Engineer: The target is a bacterial plasmid stabilization protein, with this sequence: MPYSIIYKLSAAKALREVHPADRKRIARAIEALAVTPRSPGAIQLAGGEGELRIRVGDYRIVSHIDDGTVLVLVLRIEHRVEAAPTSGARES

The starting minibinder is: EDDDEVMLIIFETKDGGRRYYKVTPRPIEKDGKPWVRFIIREINPDGPDEKEVGEVDAPAEELKSLKGFLKAMRQILKILRQ

Analyst: All structures and outcomes here are computed predictions, with no experimental confirmation.

Engineer: If the starting binder acquires Glu12→Pro, which way does binding move?

Analyst: Sharply upward, the prediction says. In the binder's first strand, Glu12 touches only target Pro2, whereas proline lies against Pro2, Tyr3 and Ser4. Binder Met7 and Leu70 also gain contacts. A compact, uncharged ring probably fits this stretch better than a flexible acid. This variant becomes the baseline.

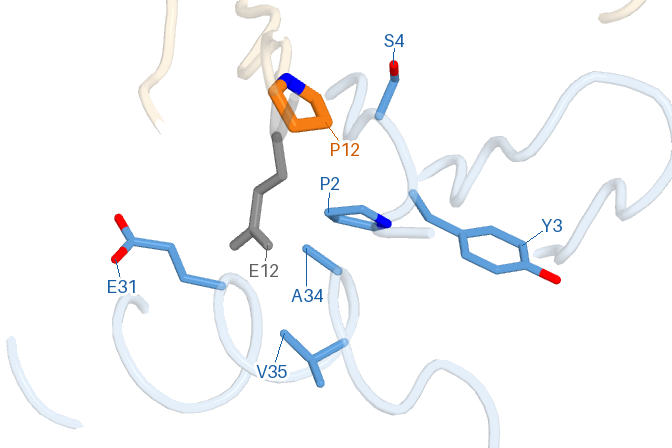
Glu12→Pro near target Pro2, Tyr3 and Ser4, with the old side chain gray, the new one orange and target residues blue. These views use one predicted model apiece and draw its polar contacts as dashes; some don't hold up in repeat predictions, and the text doesn't count them.

Engineer: Is Asp4→Leu + Leu70→Gln expected to increase affinity?

Analyst: No, a decrease is expected. Binder loop position 4 hardly engages the target either way. In the binder's second helix, Leu70 rests on target His64 and Leu73; glutamine keeps the Leu73 contact and hydrogen-bonds to His64 and Asp66. Those bonds may not repay the cost of burying a polar group, though the two changes cannot be separated.

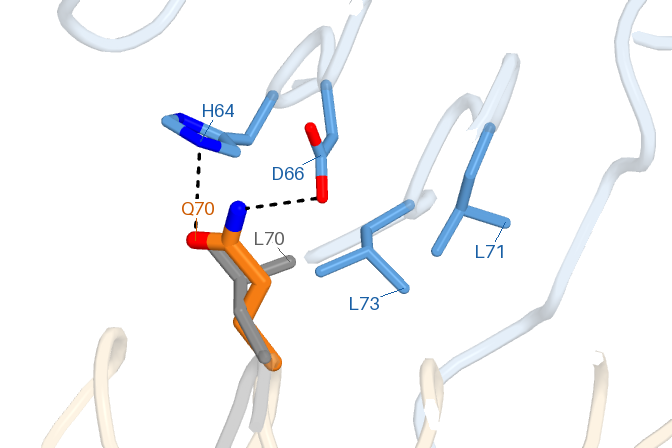
Leu70→Gln beside target His64, Asp66 and Leu73.

Engineer: Is Arg81→Trp favourable or unfavourable for binding?

Analyst: Unfavourable, as modelled. From the second helix, Arg81 hydrogen-bonds to the backbone of target Thr69 and Val70. Tryptophan finds no lasting contact, and binder Leu70 loses target Leu73. The rigid ring may be hard to accommodate here.

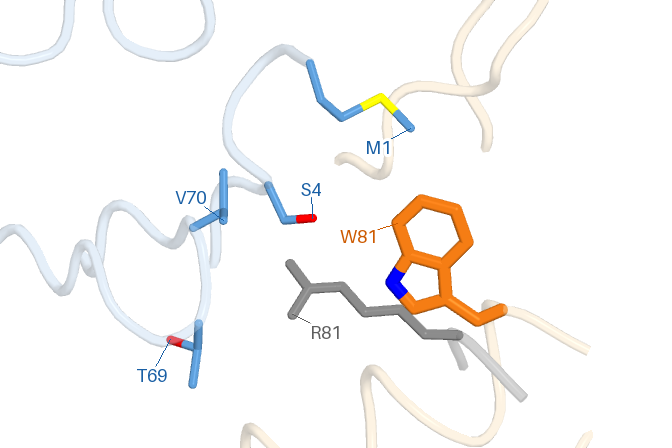
Arg81→Trp near target Ser4, Thr69 and Val70.

Engineer: Suppose the baseline takes on Ile9→Val. Where does binding go?

Analyst: Probably nowhere; the prediction stays flat. Both side chains reach from the first strand to target Ile6, so isoleucine's extra carbon seems dispensable. The baseline keeps Ile9.

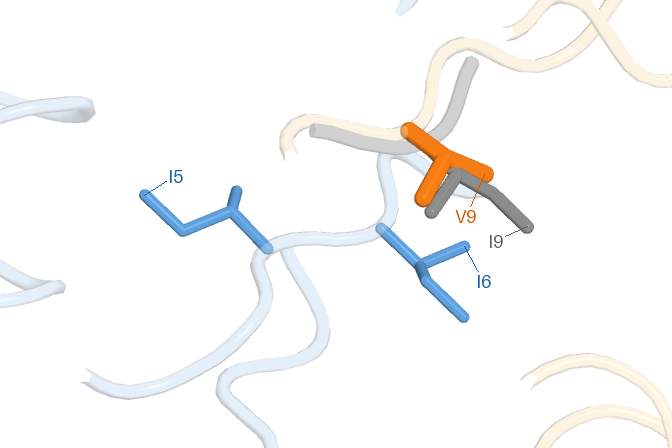
Ile9→Val alongside target Ile5 and Ile6.

Engineer: Should Leu77→Val raise affinity?

Analyst: No, a large drop is predicted. Leu77, in the second helix, nestles among target Ser4, Ile6 and Leu71, while valine reaches only Leu71. The shorter side chain probably leaves a gap in a largely hydrophobic patch, and valine is also less suited to helices.

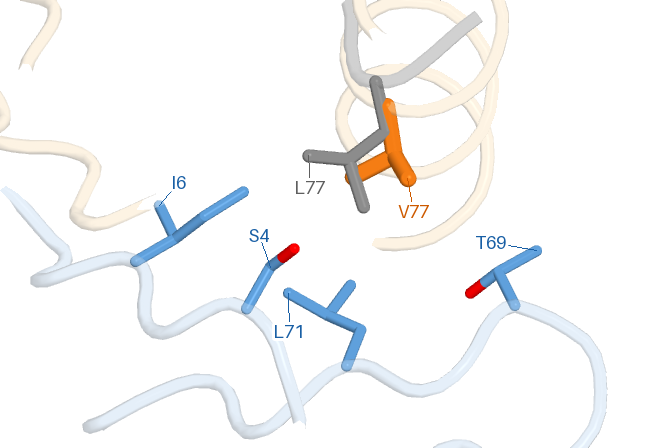
Leu77→Val among target Ser4, Ile6 and Leu71.

Engineer: Does Val6→Tyr count as favourable or unfavourable?

Analyst: Favourable, by prediction. In a binder loop, Val6 only grazes target Leu9 and Ala12. Tyrosine extends to target Arg16, lying against it and forming a hydrogen bond. Aromatic rings pair well with arginine's flat, charged end, which may explain the gain. Tyr6 joins Pro12 in the baseline.

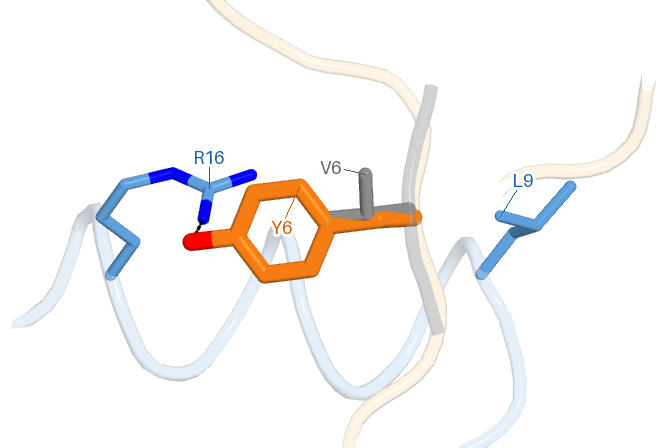
Val6→Tyr with target Leu9 and Arg16.

Engineer: With Ile9→Met, which direction would binding take?

Analyst: Downward, according to the prediction. Methionine still meets target Ile6, but binder Tyr6 loses its hydrogen bond, and binder Ile10 and Leu77 lose target Tyr7 and Ser4, respectively. A side chain that branches next to the backbone, like isoleucine or valine, may steady the strand better.

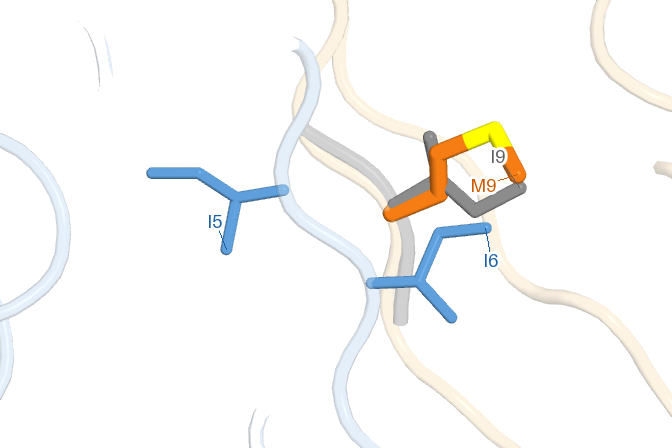
Ile9→Met alongside target Ile5 and Ile6.

Engineer: Is Arg81→Lys expected to strengthen binding?

Analyst: No, it is expected to stay level. Lysine gives up arginine's hydrogen bond to the backbone of target Thr69 and finds no stable partner. That bond therefore seems dispensable, suggesting that tryptophan's penalty comes from its bulk or lack of charge. Arg81 stays.

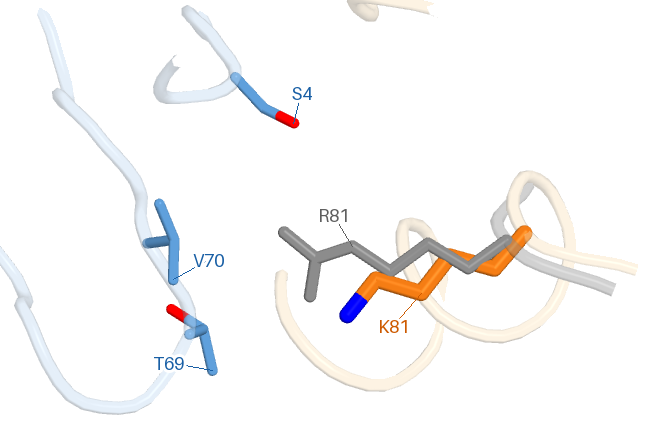
Arg81→Lys near target Ser4, Thr69 and Val70.

Engineer: Would you call Pro25→Ile favourable or unfavourable?

Analyst: Neither; it is modelled as neutral. From the binder's second strand, either residue touches target Leu9, so both seem to supply enough nonpolar surface. Binder Tyr6 loses its hydrogen bond here without evident cost. The baseline retains proline.

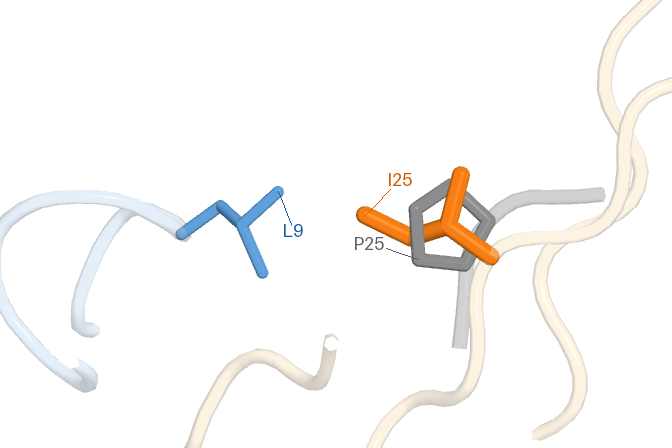
Pro25→Ile next to target Leu9.

Engineer: If the baseline acquires Leu66→Ile + Arg74→Lys, how does binding move?

Analyst: Downward is the expectation. Both sit in the second helix. Leu66 leans on target His64, whereas isoleucine only brushes target Leu73. Lysine keeps Arg74's contact with target Thr69 but lacks its salt bridge to Asp66. Either loss could contribute.

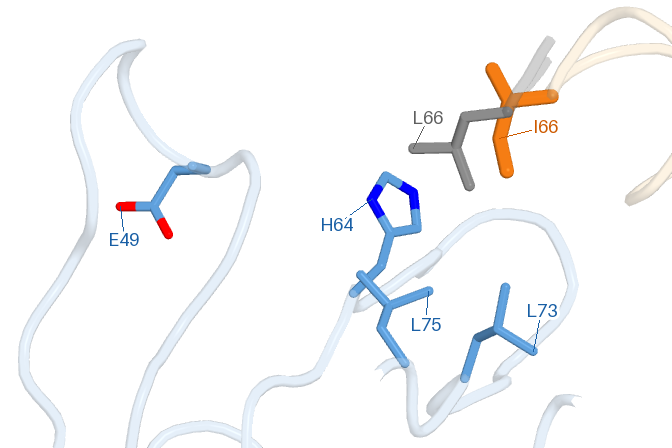
Leu66→Ile near target Glu49, His64 and Leu73.

Engineer: Should we expect higher affinity from Tyr6→Phe + Leu66→Phe?

Analyst: No, about the same is predicted. Phe6 still lies against target Arg16, without the hydrogen bond. Phe66 contacts target His64 and Leu73, while binder Leu70 loses His64. Both rings seem tolerated, although a gain could be masking a loss. Neither is carried forward.

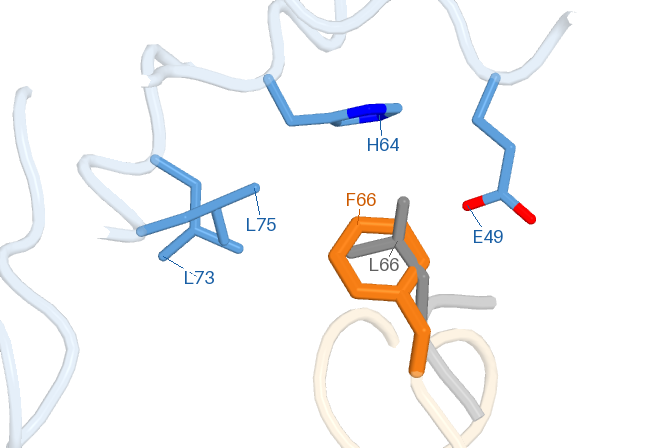
Leu66→Phe near target Glu49, His64 and Leu73.

Engineer: Is Ile9→Ala favourable or unfavourable?

Analyst: Unfavourable, as computed. Alanine only skims target Ile5 and Ile6, and binder Ile10 and Leu77 again lose contacts. It is probably too small to cover Ile6 as isoleucine does, and like methionine it lacks the branching that suits a strand.

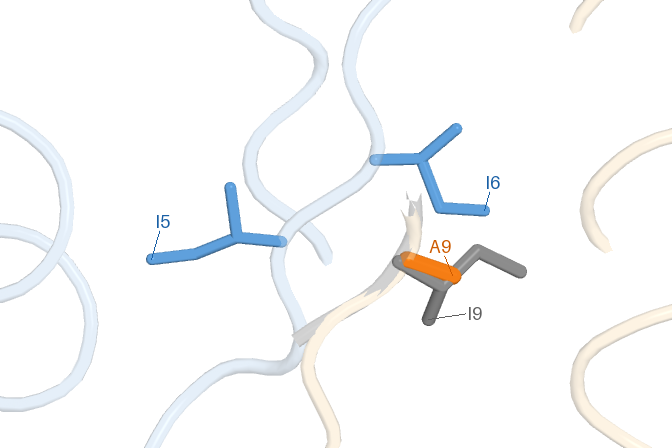
Ile9→Ala alongside target Ile5 and Ile6.

Engineer: Where would Ile9→Val + Phe11→Val send binding?

Analyst: Upward, the prediction indicates. In the first strand, Val9 keeps the contact with target Ile6, and position 11 only grazes target Ser4 before and after. Binder Arg81 gains a hydrogen bond to Ser4, while Ile10 loses target Tyr7. These contacts do not clearly explain the gain. Ile9→Val alone is neutral on an earlier baseline, which points to Phe11→Val or the combination. Both enter the baseline.

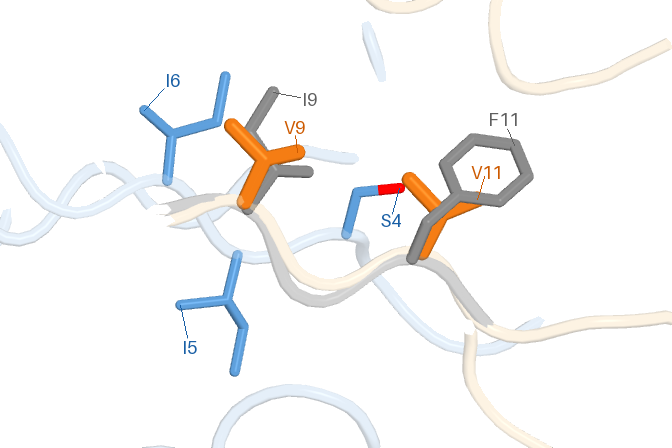
Ile9→Val + Phe11→Val opposite target Ser4, Ile5 and Ile6.

Engineer: Is Tyr6→Trp expected to increase affinity?

Analyst: No, a decrease is expected. Tryptophan stays against target Arg16 but drops the hydrogen bond, while binder Arg74 gains a salt bridge to target Asp66. Since neutral variants also lose that hydrogen bond, the larger ring's fit is a likelier cause.

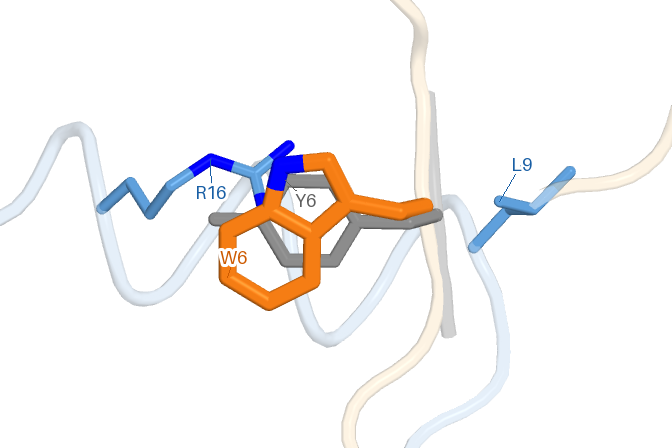
Tyr6→Trp with target Leu9 and Arg16.

Engineer: How does Lys14→Pro + Arg18→Lys rate, favourable or unfavourable?

Analyst: Neither; the prediction is neutral. Binder loop position 14 has no lasting target contact with either residue. In the second strand, Lys18 preserves the salt bridge to target Glu31, though not arginine's packing against it. The baseline stands.

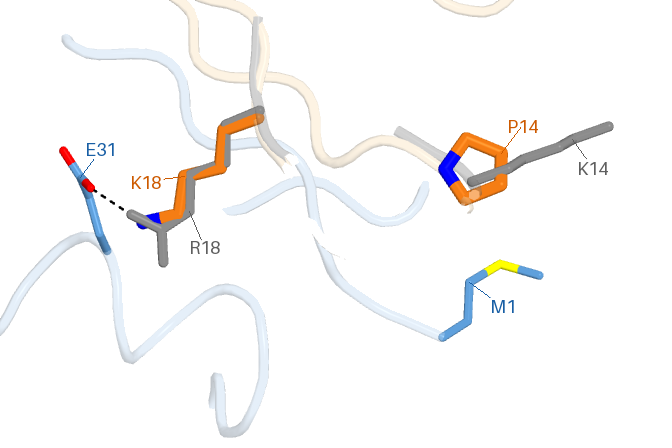
Lys14→Pro + Arg18→Lys with target Met1 and Glu31.

Engineer: And which way would binding move with Arg18→Lys alone?

Analyst: It is predicted to stay flat. Lysine again pairs its positive charge with target Glu31, so arginine's extra packing appears to add little. This also suggests that Lys14→Pro hides no sizeable effect. Arg18 remains.

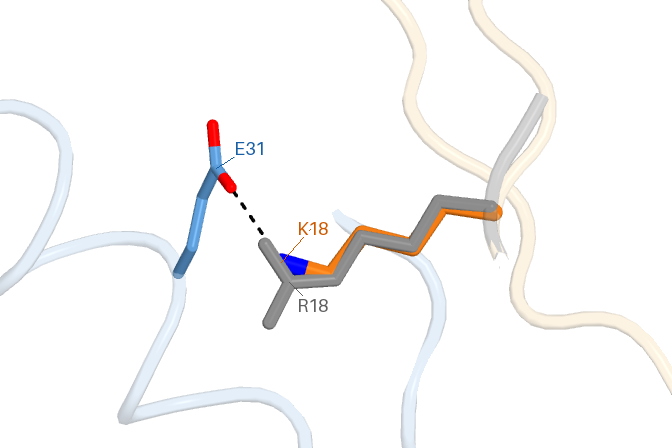
Arg18→Lys facing target Glu31.

Engineer: Should Arg74→Leu improve affinity?

Analyst: No shift is expected. Leucine rests on target Thr69 as arginine does, and binder Tyr20 gains a hydrogen bond to target Glu31. A hydrocarbon surface seems sufficient at this helix position. That hints at Leu66→Ile as the costly half of the earlier pair, without proving it. The baseline keeps Arg74.

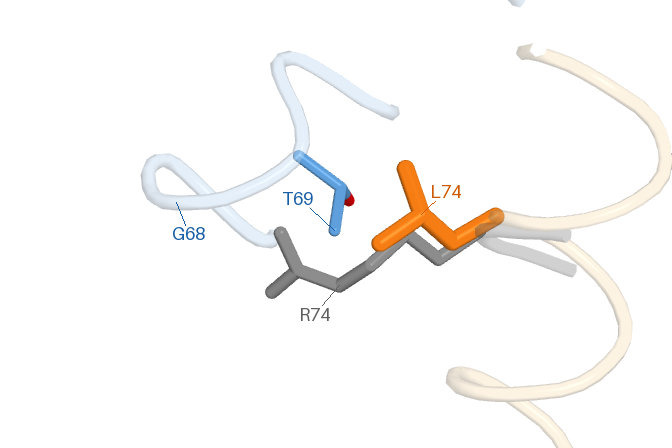
Arg74→Leu beside target Gly68 and Thr69.

Engineer: Is Val11→Ile favourable or unfavourable?

Analyst: Neither, as modelled. Both of these strand-friendly residues make only glancing contact with target Ser4, so the added carbon probably has little to meet. Binder Leu77 loses its own Ser4 contact without apparent penalty. Val11 stays.

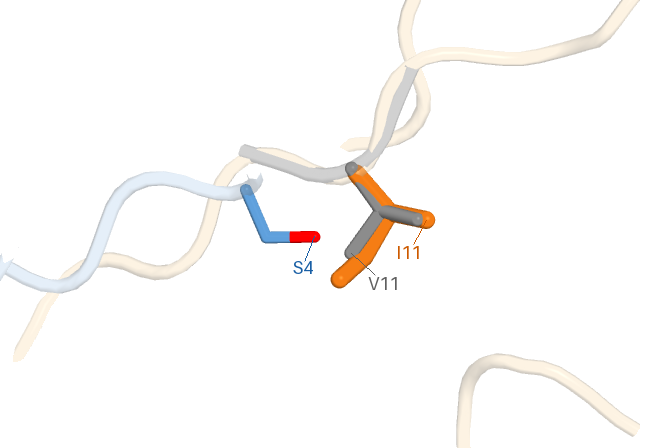
Val11→Ile near target Ser4.

Engineer: If the baseline acquires Arg18→Thr, where does binding go?

Analyst: Probably nowhere; predicted binding holds level. Short, uncharged threonine loses both the packing and the salt bridge with target Glu31. That ion pair seems to contribute little, perhaps because water competes for both charges. The change is not kept.

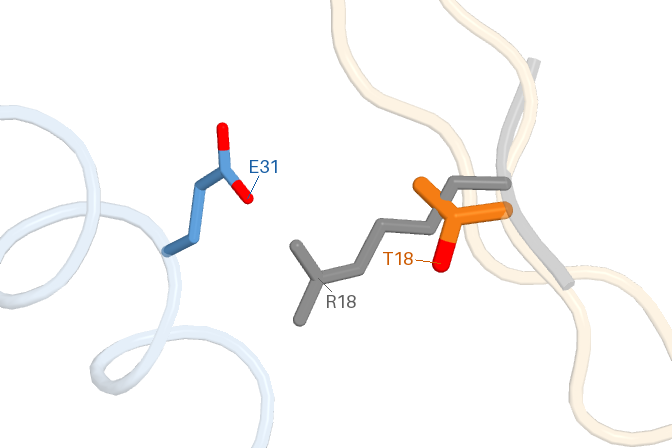
Arg18→Thr facing target Glu31.

Engineer: Which design comes out best overall?

Analyst: The one carrying Val6→Tyr + Ile9→Val + Phe11→Val + Glu12→Pro. Its predicted binding is far better than the starting binder's, and its interface is modelled with confidence. Its sequence is: EDDDEYMLVIVPTKDGGRRYYKVTPRPIEKDGKPWVRFIIREINPDGPDEKEVGEVDAPAEELKSLKGFLKAMRQILKILRQ

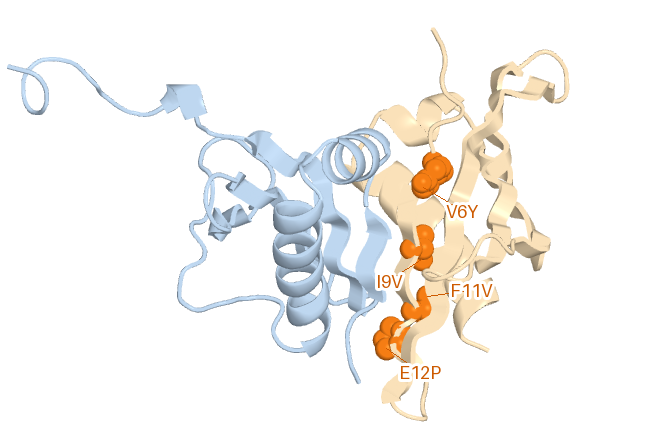
The final complex, with the target pale blue, the binder pale orange and side chains that differ from the start as orange spheres.

Engineer: What does this target want from a binder?

Analyst: The predictions favour a strand paired with the target's own, through backbone hydrogen bonds from binder Leu8 and Ile10 to target Tyr7 and Ile5. Along that binder strand, they favour proline at 12, valine or isoleucine at 9 and, alongside Val9, either of those at 11. In the preceding loop, they favour Tyr6 against target Arg16, with phenylalanine apparently tolerated.

On the binder's second helix, they favour hydrophobic coverage: Leu77 against target Ile6 and Leu71, and Leu66 and Leu70 around target His64. Binder Phe69 and Met73 add packing, though no variant probes them. The binder's arginines at 18, 74 and 81 each accept a replacement, so their polar contacts look less important than fit.

The predictions argue against shortening binder Leu77 to valine above all, and also against alanine or methionine at 9 and tryptophan at 6 or 81. Isoleucine at 66 and glutamine at 70 are suspect too, though each appears only alongside another change.